How does an antibody grip a site where greasy helical side chains sit beside charged groups and exposed backbone? Nonpolar surface can be covered, but any polar group that loses its water needs a new partner. That is the problem posed by the bacterial UPF0145 protein C8N24_6173. All structures and outcomes here are computed rather than measured, and real binding may differ.

The target sequence: MTHDVELPITTALELPGYVVRENLGVTFGLVVRSMGFNRNFVAGWKSLRQGEVTEFTDLLEDARRHAVDRLVANAKLLGATGIVAMRFDSSEMGNQLTEVVAYGTAVVVERADA

The starting antibody Fv: VH: QVQLVQSGAEVKKPGSSVKVSCKASGYSITDDTISWVRQAPGQGLEWMGRIIVPDDITNYAQKFQGRVTITADKSTSTAYMELSSLRSEDTAVYYCARDGGKDRPRHALDYWGQGTTVTVSS VL: QSVLTQPPSASGTPGQRVTISCSGSSSNIGGSKVNWYQQLPGTAPKLLIYDNNKRPRGVPDRFSGSKSGTSASLAISGLQSEDEADYYCAALDRSLIAIVFGGGIKLTVL

The two are predicted to dock like this:
Amino acid sequence: MTHDVELPITTALELPGYVVRENLGVTFGLVVRSMGFNRNFVAGWKSLRQGEVTEFTDLLEDARRHAVDRLVANAKLLGATGIVAMRFDSSEMGNQLTEVVAYGTAVVVERADA
Amino acid sequence: QVQLVQSGAEVKKPGSSVKVSCKASGYSITDDTISWVRQAPGQGLEWMGRIIVPDDITNYAQKFQGRVTITADKSTSTAYMELSSLRSEDTAVYYCARDGGKDRPRHALDYWGQGTTVTVSS
Amino acid sequence: QSVLTQPPSASGTPGQRVTISCSGSSSNIGGSKVNWYQQLPGTAPKLLIYDNNKRPRGVPDRFSGSKSGTSASLAISGLQSEDEADYYCAALDRSLIAIVFGGGIKLTVL
Repeated sequence: MTHDVELPITTALELPGYVVRENLGVTFGLVVRSMGFNRNFVAGWKSLRQGEVTEFTDLLEDARRHAVDRLVANAKLLGATGIVAMRFDSSEMGNQLTEVVAYGTAVVVERADA
Repeated sequence: QVQLVQSGAEVKKPGSSVKVSCKASGYSITDDTISWVRQAPGQGLEWMGRIIVPDDITNYAQKFQGRVTITADKSTSTAYMELSSLRSEDTAVYYCARDGGKDRPRHALDYWGQGTTVTVSS
Repeated sequence: QSVLTQPPSASGTPGQRVTISCSGSSSNIGGSKVNWYQQLPGTAPKLLIYDNNKRPRGVPDRFSGSKSGTSASLAISGLQSEDEADYYCAALDRSLIAIVFGGGIKLTVL
């Protein structure tokens, strides 16, 4: 069994210590989540006393994690060994739905000093 | 010696499911990707899907989305393909194949199982 | 219908050079490496060419591959009777995130 190094991801255009051998193109991972109204009312009242609405923070962190997981899965399916120029984008879709996308350029990299 | 050995031929009725196994011998599939390809009588090759075993990531051709499930058991070094809601058009030889790997070209199917004939008839 | 296009058949006599074509698009052959498979009658396919033009161990050097734009070619020089088989091109399609095959070409050796 090999314990593979996790696929490196960066917001930069390059991976330090690596050379890009192949550009596999733009790849993304998308997640849609519901934020709910009645929960918002109760949480909003409690938030005025505590400053943070932990239920919404947890939902948003989960959505971003899943979007990255999907981005990584799609990149691996293309044969990528790295992702550069990674970004998040989010938008409201109406009806209390929020779209979160993680995207970047899937690449094949090698160590530069090899 | 690397070999992929598949389960035996099956005869199935429309509407049922089939699960084909693909056991690796001579190595472990824990670091591999396994693809499934079928071939209807007198027809060409058709890629169905694959599993990246170490990550448990699957992807399926659109035609089979919703009917196919590909899994792997690392402890027995065996991959499985299950196809549900069978129709007569699903009559084919089903192959598993190693889909690249460490030091091997990506997306190239370098070792193939012997094939499993699945016949769907009333 | 196959995503990649191949002629349905080809033929040659022993000793001749035969070229087998495969046509695709920018989402597959144009952006991805091409692999070729040989399928002898009654057997499983076998990898013949990978990464456009490379041969696996055990494949004779009379088999060669090339790629230009969205098309690929397999050439067989010094044709032999055992080369009678079906030949398939394949590539990753980046839009579908799927391996796509040509329809296959039956090569007959006269």

Numbering runs sequentially along each chain, without an antibody scheme. At the start, heavy-chain Ile52, Ile57 and Asn59 and light-chain Ile97 gather around target Leu77, near the end of a helix. Other residues reach the neighbouring Lys76 and Leu78, and a target strand bearing Glu22 and Leu24. Each mutant is made from the best design so far, the incumbent.

Is changing heavy-chain Arg50 to Lys and Pro54 to Lys an improvement or a regression?

Result: A predicted improvement, and this mutant becomes the incumbent. Lys50 keeps the arginine's hydrogen bond to the backbone of target Leu77. Where Pro54 has no lasting contact, Lys54 rests against target Asp4 and forms a salt bridge. That charge pair is a plausible cause, though the substitutions are not separated here.

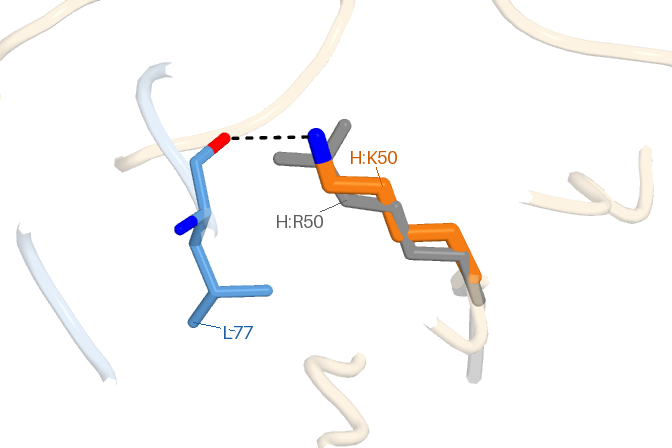
Heavy-chain Arg50 to Lys beside target Leu77, with the old side chain gray, the new one orange and the target blue. Dashes in these pictures mark polar contacts in a single prediction; the text counts only contacts that most of the models share.

Does changing heavy-chain Lys50 to Ala and light-chain Leu92 to Asp improve or worsen binding?

Result: It greatly worsens predicted binding, and the incumbent stays. The mutant cannot be placed reliably, so the explanation is inference. Alanine cannot supply the lysine's hydrogen bond to target Leu77, and aspartate would put a charge where Leu92 grazes the nonpolar target Leu78.

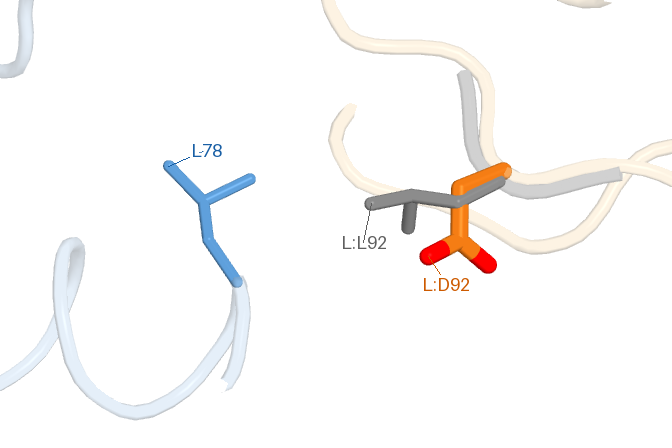
Light-chain Leu92 to Asp near target Leu78, with the mutant laid onto the incumbent's pose.

What happens to affinity on changing heavy-chain Arg106 to Lys and His107 to Ile?

Result: Predicted affinity decreases, so neither is kept. In CDR-H3, Arg106 pairs with target Glu22 and lies against Gly79, whereas the shorter lysine only brushes Gly79. His107 covers target Leu78 and hydrogen-bonds to its backbone; isoleucine, with no side-chain donor, merely skims Leu77. Either loss could matter.

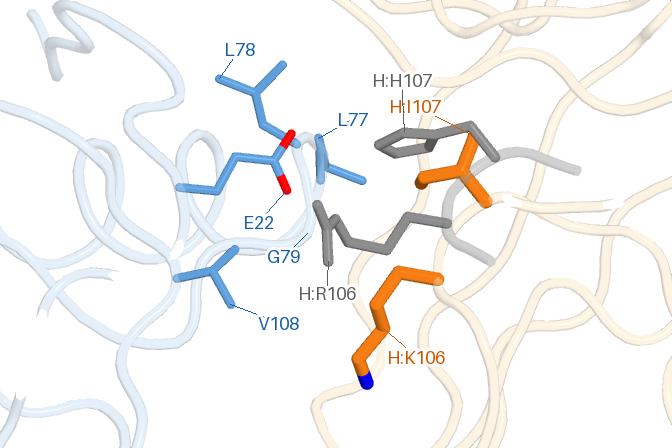
Heavy-chain Arg106 to Lys and His107 to Ile, with target Glu22, Leu77, Leu78, Gly79 and Val108.

Is changing heavy-chain Ile57 to Val and light-chain Ile97 to Val a step forward or back?

Result: A predicted step back, leaving the incumbent in place. Val57 retains target Ala73 and Leu77 but loses Lys76. Ile97 fits against target Asn74, Leu77 and Leu78, while Val97 hardly reaches Leu77, and the antibody shifts. The smaller side chains probably fill the space around the helix less well.

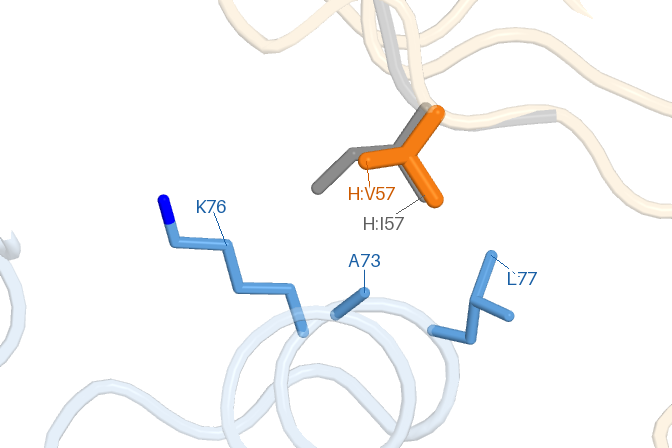
Heavy-chain Ile57 to Val, with target Ala73, Lys76 and Leu77.

Does changing heavy-chain Asp55 to Thr and light-chain Arg94 to Gly help or hurt binding?

Result: It is predicted to hurt badly, and both are dropped. No dependable arrangement emerges. Threonine lacks the charge for Asp55's salt bridge to target Lys76, and glycine removes the side chain of a residue that leans on target Leu24 and bonds to its backbone. The hold on both helix and strand presumably suffers.

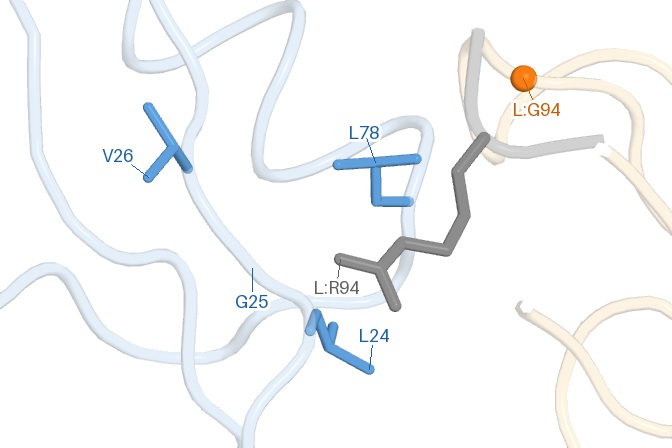
Light-chain Arg94 to Gly, laid onto the incumbent's pose, with target Leu24, Gly25, Val26 and Leu78.

How does affinity respond to changing heavy-chain Ile57 to Glu and His107 to Met?

Result: Computed affinity falls sharply, and the incumbent stands. The mutant's placement is too uncertain to read contacts from. Glutamate would bring charge against target Ala73 and Leu77, perhaps at a cost that nearby Lys76 cannot repay, and methionine cannot reproduce histidine's bond to the target Leu78 backbone.

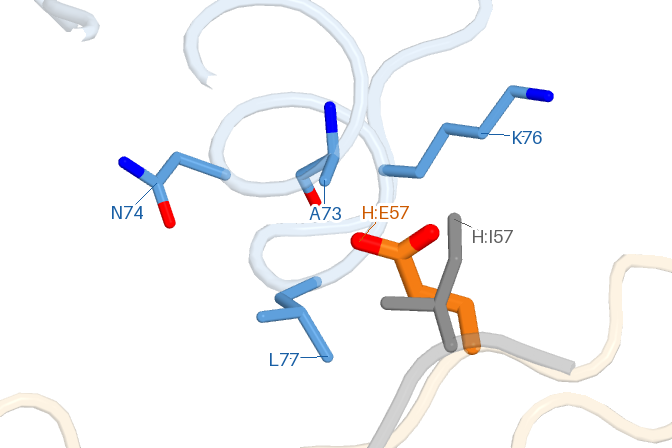
Heavy-chain Ile57 to Glu, laid onto the incumbent's pose, with target Ala73, Asn74, Lys76 and Leu77.

Is heavy-chain Ala108 to Tyr an improvement or a regression?

Result: A large predicted improvement, giving a new incumbent. Neither alanine nor tyrosine holds a contact with the target, so the effect appears indirect. The antibody shifts, and heavy-chain Arg104 now hydrogen-bonds to the backbone of target Gly79 and settles against Gly79 and Val108. Heavy-chain Arg106 meanwhile releases target Glu22 and Gly79. The bulky ring may reshape or brace CDR-H3.

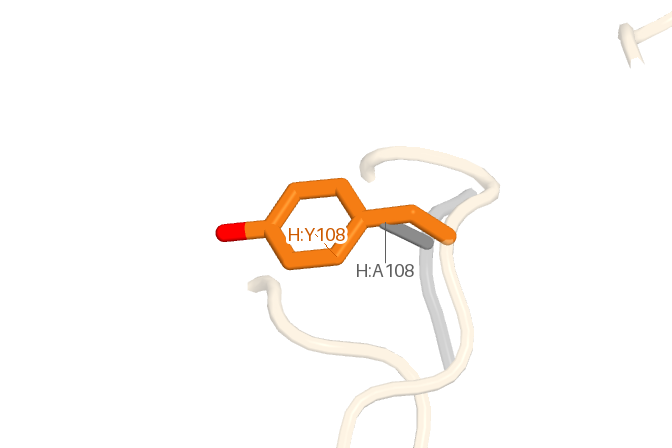
Heavy-chain Ala108 to Tyr, with no target residue close enough to draw.

Does changing heavy-chain Asp55 to Gln and light-chain Arg94 to Tyr improve or worsen binding?

Result: It worsens modelled binding, so the incumbent remains. The antibody sits differently: Gln55 gives up the salt bridge to target Lys76 and only grazes Glu22 and Leu24. Tyr94 lies on target Arg70 and Ala73, replacing arginine's bonds to the Asn23 and Leu24 backbone. The original polar contacts may help set the orientation.

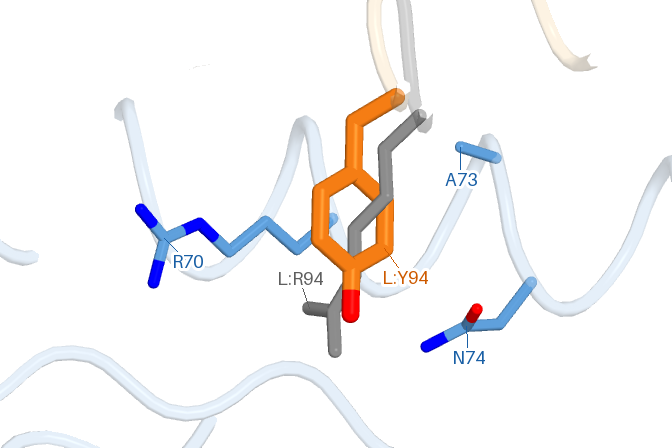
Light-chain Arg94 to Tyr with target Arg70, Ala73 and Asn74, the incumbent laid onto the new pose.

What does changing heavy-chain Ile52 to Trp and Arg104 to Gln do to affinity?

Result: Expected affinity drops steeply, and neither is retained. No trustworthy complex is predicted. Tryptophan may be too large for the space Ile52 fills against target Lys76 and Leu77, while glutamine may fall short of arginine's reach to Gly79 and Val108.

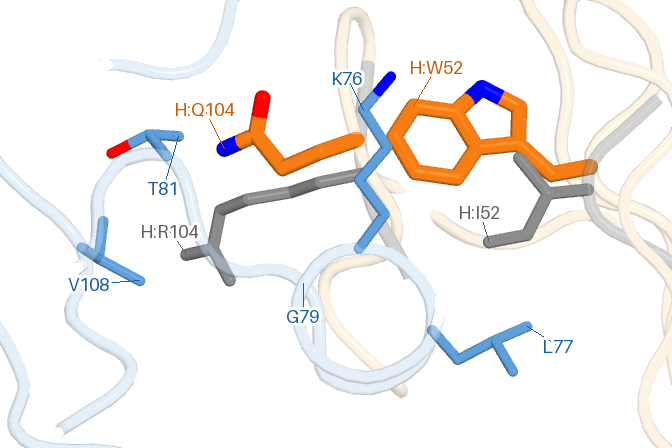
Heavy-chain Ile52 to Trp and Arg104 to Gln, with target Lys76, Leu77, Gly79, Thr81 and Val108.

Is changing heavy-chain Lys50 to Trp and light-chain Lys33 to Tyr a gain or a loss?

Result: Neither; it is predicted to perform on par, and the incumbent stays. Trp50 still covers target Leu77 but loses the backbone bond, and Tyr33 trades a salt bridge with target Glu22 for a faint touch. However, heavy-chain His107 switches its backbone bond from target Leu78 to Leu77, while light-chain Arg94 and Ile97 gain packing against target Leu78 and Asn74, respectively. These adjustments may offset the losses.

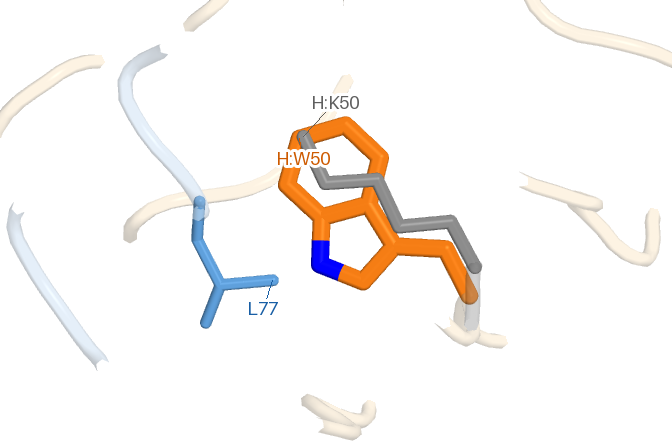
Heavy-chain Lys50 to Trp beside target Leu77.

Does heavy-chain His107 to Lys strengthen or weaken binding?

Result: It greatly weakens predicted binding and is set aside. Lysine makes no lasting contact, forfeiting histidine's packing and hydrogen bond at target Leu78. The antibody shifts, and heavy-chain Arg104 loses target Gly79 and Val108, although light-chain Leu92 gains contact with target Leu78. A hydrogen-bond donor alone is apparently insufficient; shape or charge probably matters too.

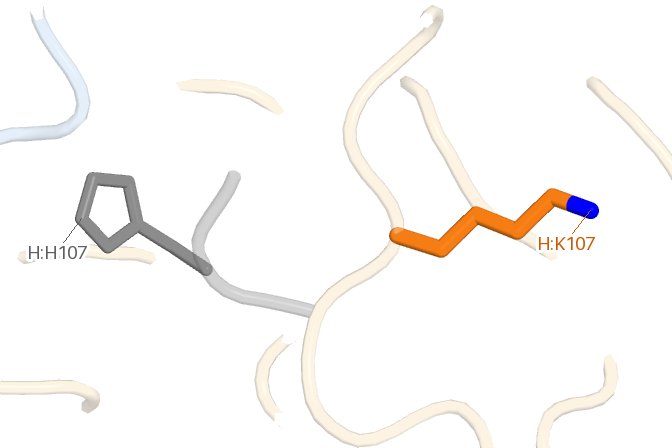
Heavy-chain His107 to Lys, the incumbent laid onto the new pose, with no target residue close enough to draw.

How does heavy-chain Ile29 to Leu affect affinity?

Result: No discernible effect is predicted, and Ile29 stays. Neither side chain at this CDR-H1 position steadily engages the target, which fits a neutral exchange of similar nonpolar residues.

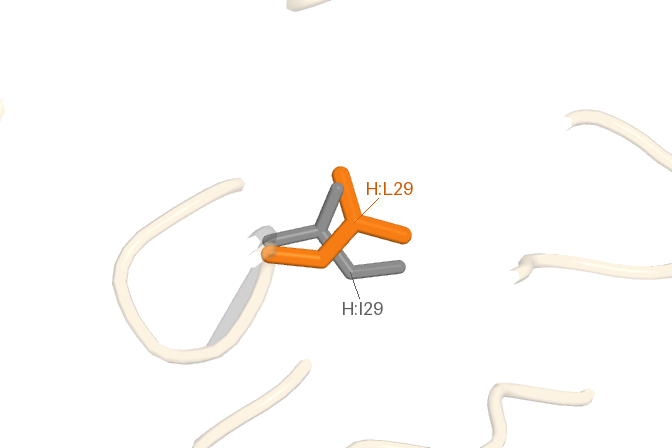
Heavy-chain Ile29 to Leu, with no target residue near enough to show.

Is changing heavy-chain Thr58 to Tyr and His107 to Gln an improvement or a regression?

Result: A predicted improvement, and both pass into the incumbent. Position 58 only brushes target Leu77 before and after. Gln107 gives up histidine's packing but bonds to the backbone of both target Leu77 and Leu78, its neutral amide suiting the free carbonyls typical of a helix end. Heavy-chain Arg104 also gains a salt bridge with target Glu22, and light-chain Leu92 closes against target Leu78. The contacts suggest a role for glutamine, but its share cannot be separated from tyrosine's.

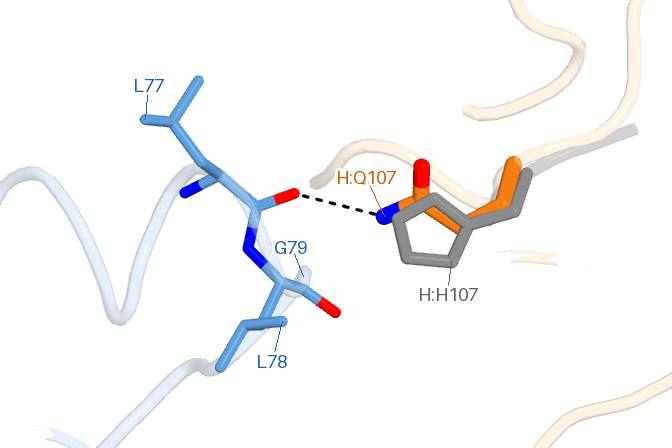
Heavy-chain His107 to Gln, with target Leu77, Leu78 and Gly79.

Does changing heavy-chain Ile29 to Leu and Lys50 to Arg improve or worsen binding?

Result: Neither; the prediction looks neutral, and the incumbent holds. Position 29 remains out of contact. Arg50, like lysine, lies against target Leu77 and bonds to its backbone, while light-chain Arg94 adds contact with target Leu78. Lysine and arginine seem interchangeable at position 50 in this setting.

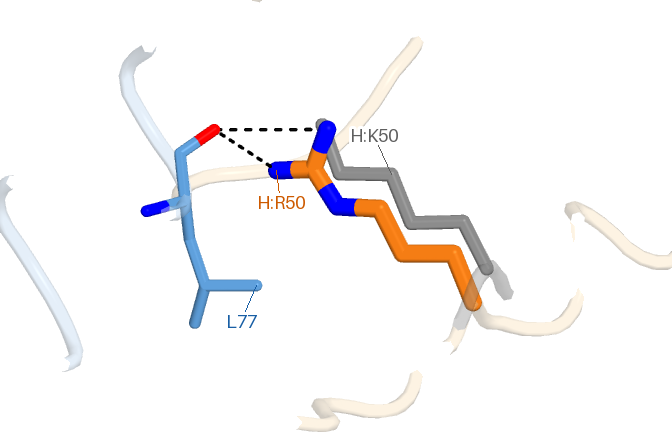
Heavy-chain Lys50 to Arg beside target Leu77.

The best design overall carries heavy-chain Arg50 to Lys, Pro54 to Lys, Thr58 to Tyr, His107 to Gln and Ala108 to Tyr. It is predicted to bind far better than the start, with a confidently modelled interface.

Its sequence: VH: QVQLVQSGAEVKKPGSSVKVSCKASGYSITDDTISWVRQAPGQGLEWMGKIIVKDDIYNYAQKFQGRVTITADKSTSTAYMELSSLRSEDTAVYYCARDGGKDRPRQYLDYWGQGTTVTVSS VL: QSVLTQPPSASGTPGQRVTISCSGSSSNIGGSKVNWYQQLPGTAPKLLIYDNNKRPRGVPDRFSGSKSGTSASLAISGLQSEDEADYYCAALDRSLIAIVFGGGIKLTVL

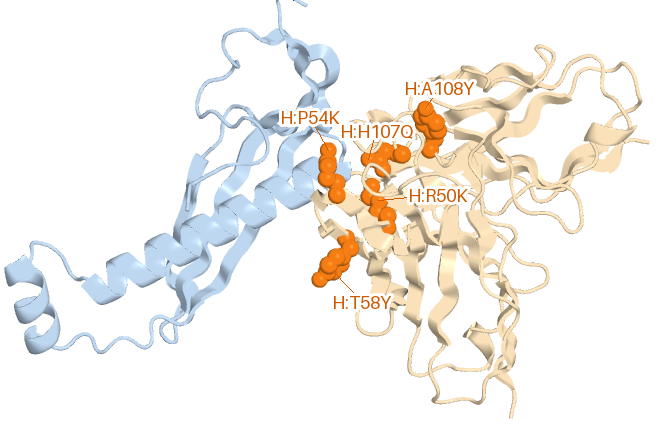
The whole final complex, with the target pale blue, the antibody pale orange and side chains that differ from the start as orange spheres.

So what does this target want? The predictions favor close, largely nonpolar packing around target Leu77 and Leu78, supplied by heavy-chain Ile52, Ile57 and Asn59 and light-chain Leu92 and Ile97. They favor donors aimed at the target backbone: heavy-chain Lys50 or Arg50 at Leu77, heavy-chain Gln107 at Leu77 and Leu78, heavy-chain Arg104 at Gly79, and light-chain Arg94 at Asn23 and Leu24. Complementary charges flank these, heavy-chain Asp55 meeting target Lys76 (despite the like charge of target Glu6 nearby) and heavy-chain Arg104 meeting target Glu22. Tyrosine is favored at heavy-chain 108, apparently as indirect support.

The clearest thing to avoid is lysine at heavy-chain 107. With less certainty, because those substitutions come in pairs, the predictions also disfavor shrinking or crowding the isoleucine contacts, placing acids against the target's leucines, and removing backbone bonds or salt bridges without compensation.